Biochemist: The target is a bacterial pyruvate kinase, possibly just one domain of it: MKKRKGIIDRIEEKWVVVEFDDGMRDILISRFPMTVESGDVIWMDEYGHIEKDDRERQRLSNEIDELMEELWED

The starting nanobody, numbered sequentially like the target, is: QVQLVESGGGLVQAGGSLRLSCAASGRTSSIAAMGWFRQAPGKEREIVGAIDLLFDIIYYADSVRGRVTISRDYAQNTVYLQMNSLKPEDTAVYYCAAREDVPLFSGREPSDYDYWGQGTQVTVSS

Predicted structure:
């Protein structure tokens, strides 16, 4: 099964503009089974299944929490 | 909106080759797949083949498999249909079609496609 990673660039009236490694693509908003916003990471497979990838968001959140802990040194 | 323009049709002798081109313009980033269809006199429009532009998955109809090749030029938003070993029964108007909906396995029915070109005549003489 082939999958491609995309990053949501912006949302237009009927289009979600997604950045893939080879450029921008417009995907019908009705193809998304969940709410998306700019900056979300998604995976799309060759069958049209779209999933949000929360792992990258979680990793970045953990890094920020570590930096905040260092700054706050109680 | 998307516009499609076919070119490359013409008259050719049986056993010959032709290369059709389909140039897309307009909001081409919305195109998920492109297909080639044909309509012979008195027959319904039928698929020749299609390509999924996101995954480069290609489908060929059984009637032409092994005799045609679909390729694309990423920079020019152009899809090609190379036809070899042409037969008189390949005589038809050939249409380029485009589909925004992603991904439905290189849609195989005319109703699966959202935009259509004007068609180009291919005539294969015996």
């Amino acid at each position: 099964m082939k999958k491609r990673k995309g990053i949501i660039d912006r949302i237009e009236e009927k289009w979600v503009v997604v950045e893939f490694d080879d450029g921008m693509r417009d995907i019908l908003i009705s193809r998304f089974p969940m709410t998306v916003e700019s900056g979300d990471v998604i995976w799309m497979d060759e069958y049209g299944h779209i999933e949000k990838d929360d792992r990258e968001r979680q990793r970045l959140s953990n890094e920020i929490d570590e930096l905040m802990e260092e700054l706050w040194e109680d | 909106q998307v516009q499609l323009v076919e070119s490359g049709g013409g008259l050719v002798q049986a056993g010959g080759s032709l290369r059709l081109s389909c140039a897309a313009s307009g909001r081409t980033s919305s195109i998920a797949a492109m297909g080639w269809f044909r309509q012979a006199p008195g027959k319904e429009r039928e698929i020749v083949g299609a390509i999924d532009l996101l995954f480069d998955i290609i489908y060929y109809a059984d009637s032409v498999r092994g005799r045609v090749t679909i390729s694309r030029d990423y920079a020019q938003n152009t899809v090609y249909l190379q036809m070899n070993s042409l037969k008189p029964e390949d005589t038809a108007v050939y249409y380029c079609a485009a589909r925004e909906d992603v991904p439905l396995f290189s849609g195989r029915e005319p109703s699966d496609y959202d935009y259509w070109g004007q068609g180009t005549q291919v005539t294969v003489s015996s």

All structures and binding effects here are computed, and only experiments could confirm them.

Would L54S, F55I and F105Y together tighten or loosen the predicted grip?

Structural biologist: Loosen it. In the binder's CDR2, Leu54 lies against target Arg25, and Phe55 covers Lys2, Lys3, Arg4, Asp45 and Glu46. In CDR3, Phe105 meets target Tyr47. The variant has no reliable placement. Smaller CDR2 side chains may cover too little surface, but this round cannot separate the replacements.

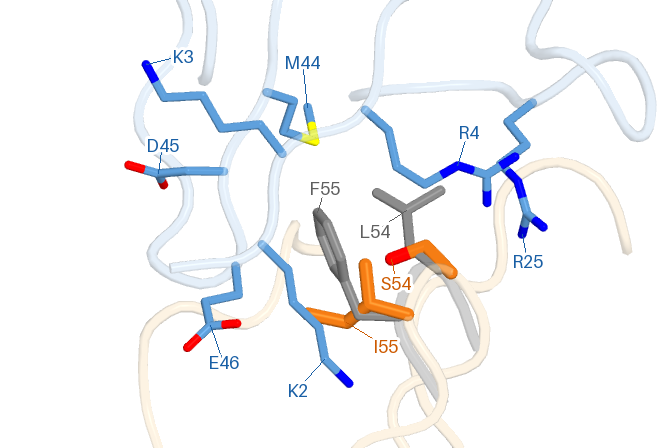
F55I and L54S overlaid on the earlier pose near target Arg4, Arg25 and Glu46, with old side chains gray, new ones orange and target residues blue. In every panel, a dashed line is a polar contact in that particular model; the description keeps to bonds found in a majority of the models.

Biochemist: Is V102F likely to strengthen binding?

Structural biologist: No, it probably weakens it. Val102 in CDR3 rests on Met44, in a target strand. With phenylalanine the complex becomes uncertain, perhaps because the ring needs more room than this site offers.

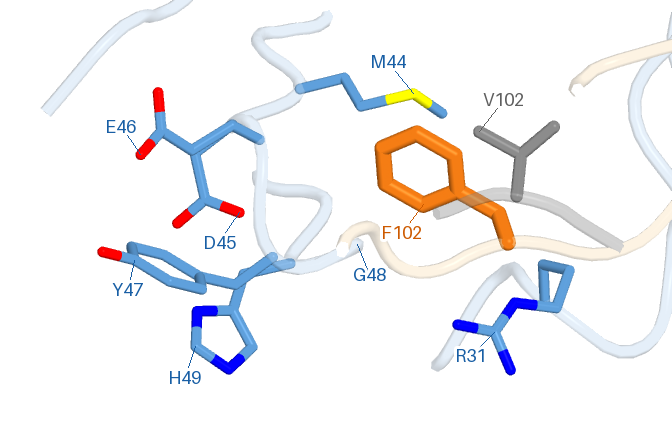
V102F overlaid on the earlier pose near target Arg31, Met44 and Tyr47.

Biochemist: Does predicted binding survive F55A intact?

Structural biologist: No, it weakens, and no convincing arrangement emerges. Alanine's methyl group cannot span the target surface from Lys2 to Glu46 as the ring does. Even charged side chains have nonpolar stems, and covering those is probably what Phe55 contributes.

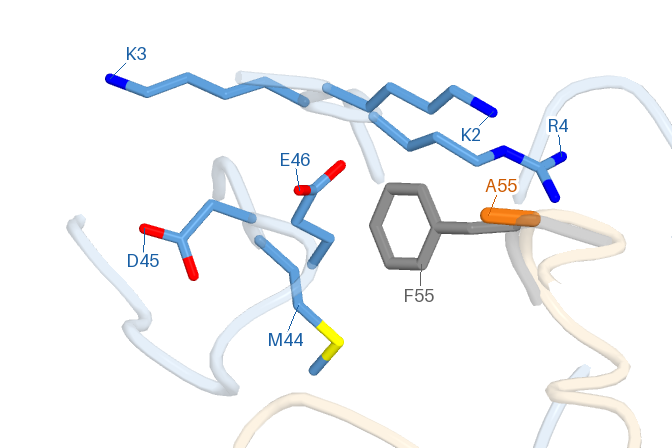
F55A overlaid on the earlier pose near target Lys2, Lys3, Arg4 and Glu46.

Biochemist: Do S29I, L54G and F105R confer improved recognition of the target?

Structural biologist: No, predicted recognition worsens sharply. Ser29 in CDR1 hydrogen-bonds to target Asp26 through both backbone and side chain, and isoleucine has no hydroxyl to offer. Glycine removes the side chain beside target Arg25, and arginine replaces the ring against Tyr47. Any of these could explain why the model cannot settle on a complex.

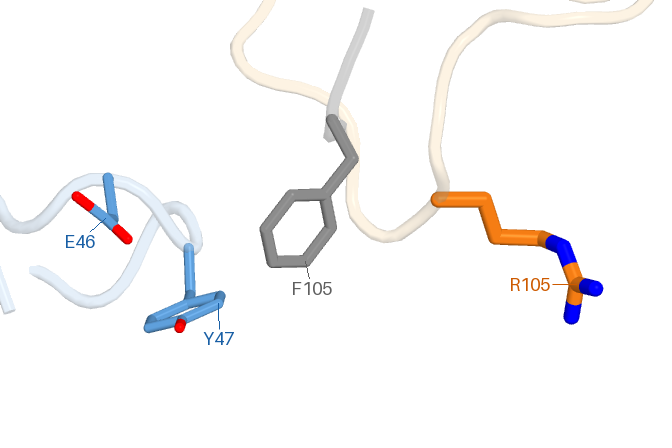
F105R overlaid on the earlier pose near target Glu46 and Tyr47.

Biochemist: Would F105Y alone tighten or loosen the grip?

Structural biologist: Tighten it, by prediction, so this becomes the running best. Tyrosine keeps the aromatic contact with Tyr47 in a target loop. Its hydroxyl may suit a partly exposed site, though no new contact explains the gain. The first round's loss therefore probably comes from its CDR2 replacements.

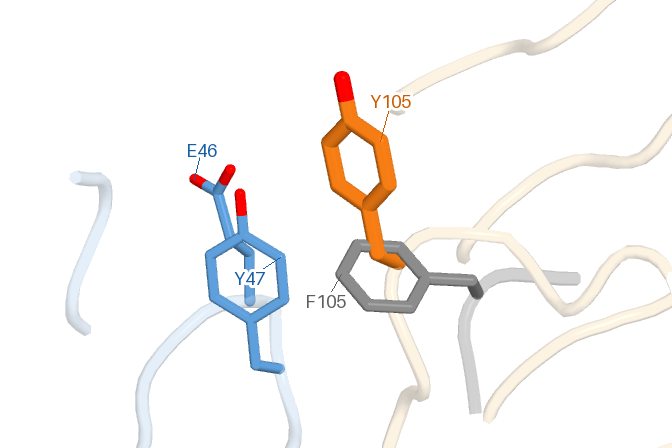
F105Y beside target Glu46 and Tyr47.

Biochemist: With Tyr105 carried forward, are S30N, L54F and L104F likely to strengthen binding?

Structural biologist: No, they probably weaken it greatly. In the running best, Ser30 of CDR1 touches target Trp15, Leu54 lies on Arg25 and Met44, and Leu104 of CDR3 has no lasting partner. All three side chains grow, and the variant cannot be placed with confidence. Crowding is possible, but I cannot say where.

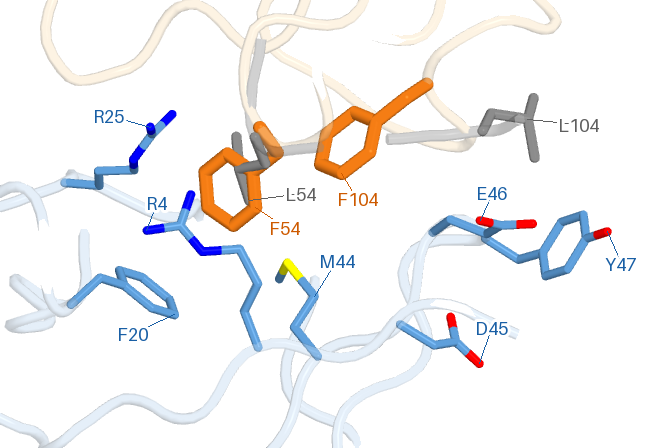
L54F and L104F near target Arg25, Met44 and Tyr47.

Biochemist: Does binding survive R27A, S29V and P103L intact?

Structural biologist: No, the prediction is far weaker, with no dependable pose. Arg27 in CDR1 forms salt bridges with target Glu12 and Asp26 and leans on Trp15. Alanine cannot make those bridges, and valine lacks Ser29's hydroxyl. Pro103 in CDR3 only grazes target Glu46, Tyr47 and Gly48, so I suspect CDR1, without proof.

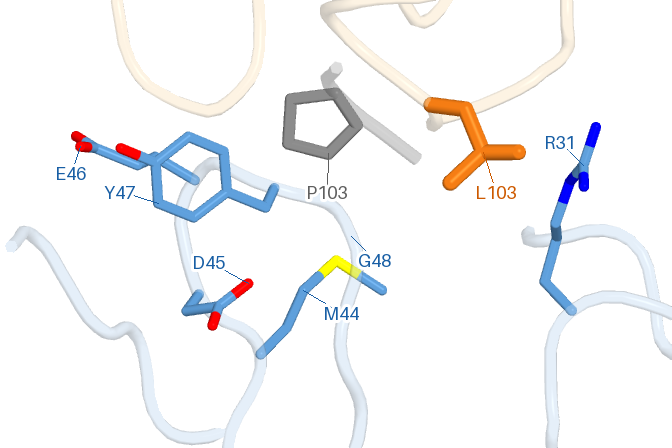
P103L near target Glu46, Tyr47 and Gly48.

Biochemist: Does R27L by itself confer improved recognition?

Structural biologist: No, computed recognition is much worse, and the binder's position becomes uncertain. Leucine could in principle lie against target Trp15, but it has no charge to pair with Glu12 and Asp26. This acidic patch seems to need more than nonpolar contact.

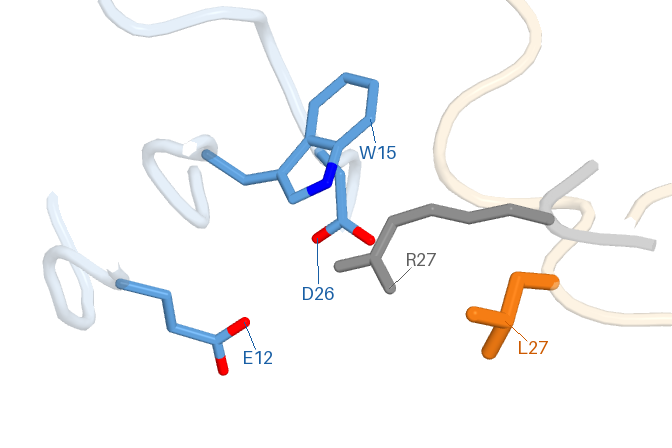
R27L beside target Glu12, Trp15 and Asp26.

Biochemist: Would S29P tighten or loosen the grip?

Structural biologist: Loosen it greatly, according to the model, which finds no trustworthy complex. Ser29 pairs backbone to backbone with Asp26 in a target strand. Proline has neither an amide hydrogen nor a hydroxyl, and it constrains the loop, so both hydrogen bonds are at risk.

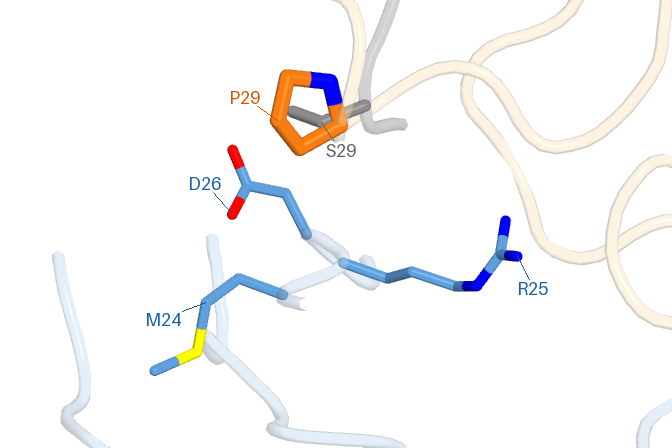
S29P beside target Met24, Arg25 and Asp26.

Biochemist: Are L54F, P103D and S106Q likely to strengthen binding?

Structural biologist: Yes, likely by a large margin, and all three enter the running best. Phe54 keeps leucine's backbone hydrogen bond to target Arg4 and its contacts with Arg25 and Met44, while also reaching the hydrophobic Phe20 and Ile27. The binder's Phe55 now touches Met44 too. Asp103 trades proline's glancing contacts for a salt bridge with Arg31 on a target helix. Position 106 in CDR3 has no stable partner before or after.

Better nonpolar packing and charge pairing are both plausible causes, but neither is isolated. L54F also appears in the unfavorable combination with S30N and L104F, so the accompanying replacements matter.

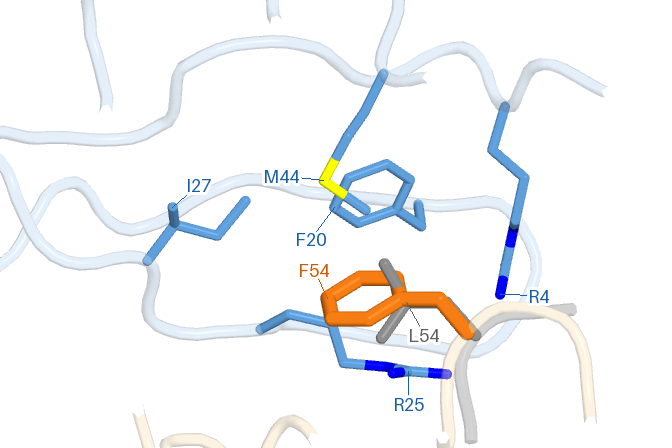
L54F among target Arg4, Phe20, Arg25, Ile27 and Met44.

Biochemist: Does binding of this new running best survive R27I, E100R and Y105F intact?

Structural biologist: No, it is predicted to weaken sharply, leaving no credible arrangement. Isoleucine gives up Arg27's charge. Glu100 in CDR3 touches target Trp15 and forms a salt bridge with Lys14, which arginine would probably repel. Y105F also undoes an earlier gain, so all three may contribute.

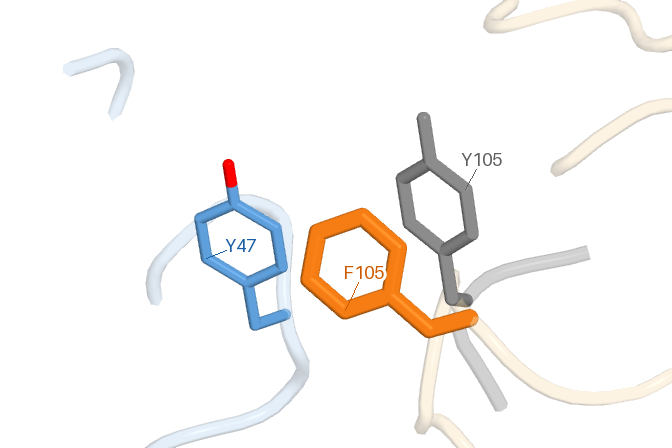
Y105F overlaid on the earlier pose beside target Tyr47.

Biochemist: Do R27K, S29P and V102I confer improved recognition?

Structural biologist: No, modelled recognition falls a long way, and the placement is unreliable. Lysine keeps Arg27's charge but lacks its broad guanidinium group. Isoleucine adds bulk where Val102 now nestles among target Ile27, Arg31, Met44 and Gly48. Since S29P is damaging alone in an earlier design, we learn little about the two conservative replacements.

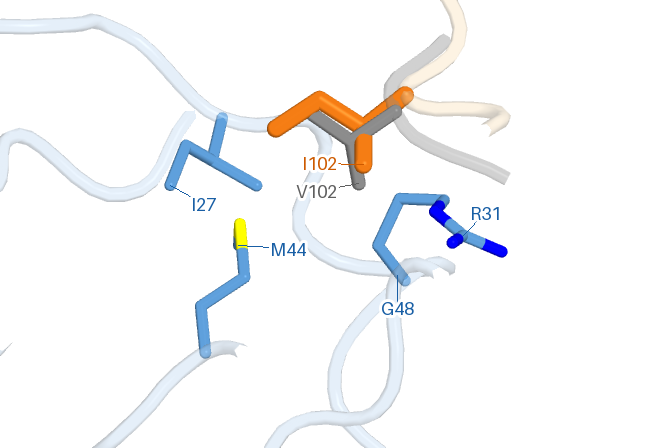
V102I among target Ile27, Arg31, Met44 and Gly48.

Biochemist: Would R27F, F54I and F55I tighten or loosen the grip?

Structural biologist: Loosen it severely, in the prediction, with no well-defined complex. Phenylalanine cannot form Arg27's salt bridges, and two branched isoleucines replace the flat CDR2 rings around target Arg4 and Met44. That fits the earlier losses at binder positions 27 and 55, without showing what F54I does alone.

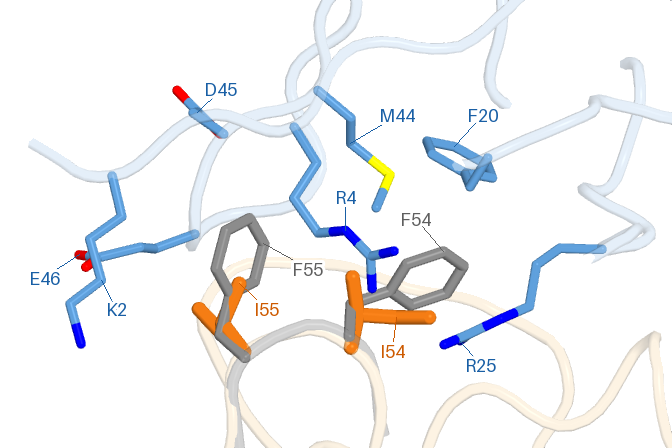
F55I and F54I overlaid on the earlier pose near target Arg4, Phe20 and Met44.

Biochemist: Is S29E likely to strengthen binding?

Structural biologist: No, it probably weakens it. The backbone hydrogen bond to target Asp26 survives, but serine's side-chain bond gives way to a negative charge beside that aspartate, which suggests repulsion. Elsewhere, the binder's Asp103 loses its packing against target Arg31.

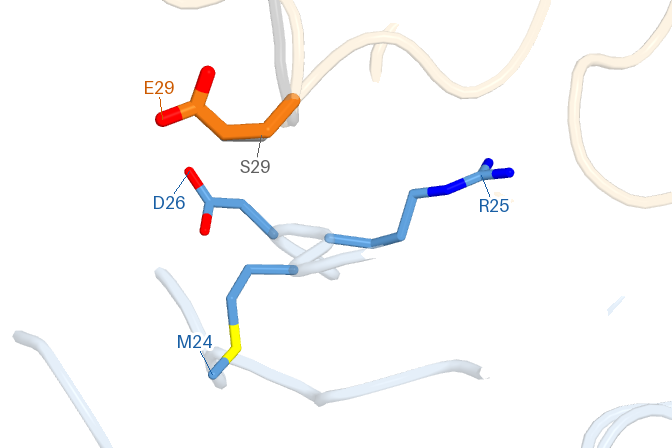
S29E beside target Met24, Arg25 and Asp26.

Biochemist: Does binding survive I57T intact?

Structural biologist: Yes, essentially intact in the prediction. Ile57 in CDR2 touches Glu46 in a target loop, and the smaller, more polar threonine lets that contact go, so it apparently contributes little. With no gain, the running best keeps isoleucine.

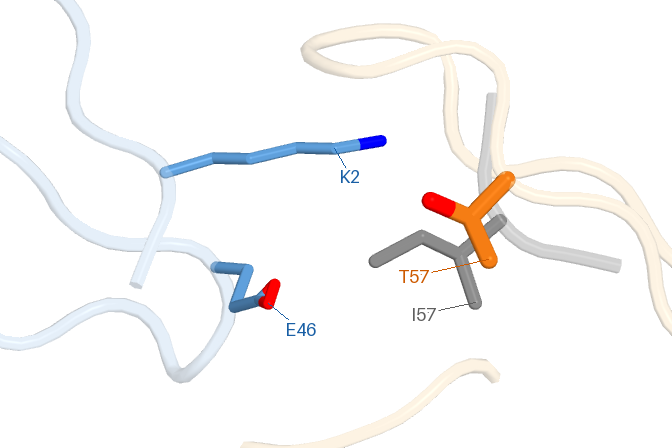
I57T near target Lys2 and Glu46.

Biochemist: Does R27L confer improved recognition in the current running best?

Structural biologist: No, predicted recognition again worsens greatly, and no firm pose remains. The added contacts in CDR2 and CDR3 apparently cannot make up for losing the salt bridges to target Glu12 and Asp26.

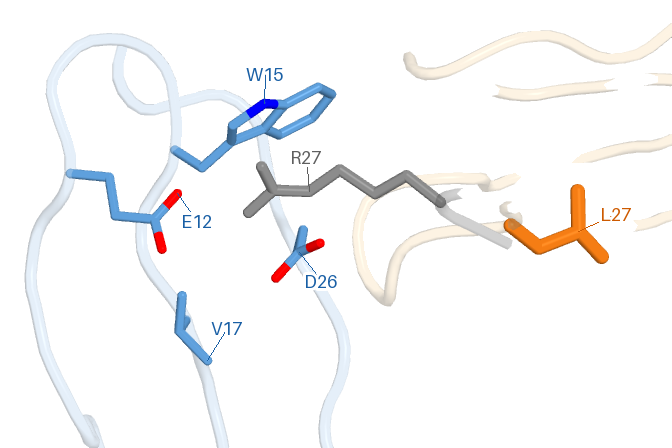
R27L overlaid on the earlier pose near target Glu12, Trp15 and Asp26.

Biochemist: Which design comes out best overall?

Structural biologist: The one carrying L54F, P103D, F105Y and S106Q. It is predicted to bind far better than the starting nanobody, with moderate confidence in its interface.

Its sequence is: QVQLVESGGGLVQAGGSLRLSCAASGRTSSIAAMGWFRQAPGKEREIVGAIDLFFDIIYYADSVRGRVTISRDYAQNTVYLQMNSLKPEDTAVYYCAAREDVDLYQGREPSDYDYWGQGTQVTVSS

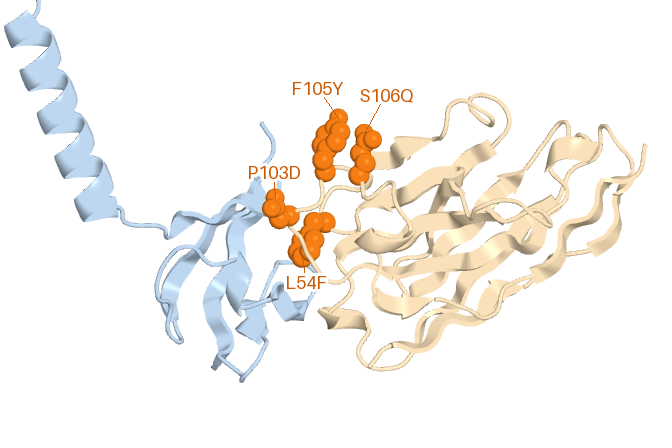
The whole final complex, with the target pale blue, the binder pale orange and side chains that differ from the start as orange spheres.

Biochemist: What does this target want from a binder?

Structural biologist: In CDR1, the predictions favor Arg27 bridging target Glu12 and Asp26 beside Trp15, and Ser29 hydrogen-bonding to Asp26 through backbone and hydroxyl. In CDR2, they favor a broad ring at 55, over target Lys2 to Arg4 and Met44 to Glu46. Phe54 reaching target Phe20 and Ile27 also looks useful, though it is supported only in combination.

In CDR3, they favor compact Val102 against target Met44 and Tyr105 against Tyr47. Acidic side chains face the target's basic ones, with Glu100 at Lys14 and both Asp101 and Asp103 at Arg31, though none is tested alone.

The predictions argue against removing the positive charge at binder position 27, placing proline or an acid at 29, shrinking 55, or putting a bulky ring at 102. Position 57 appears more forgiving.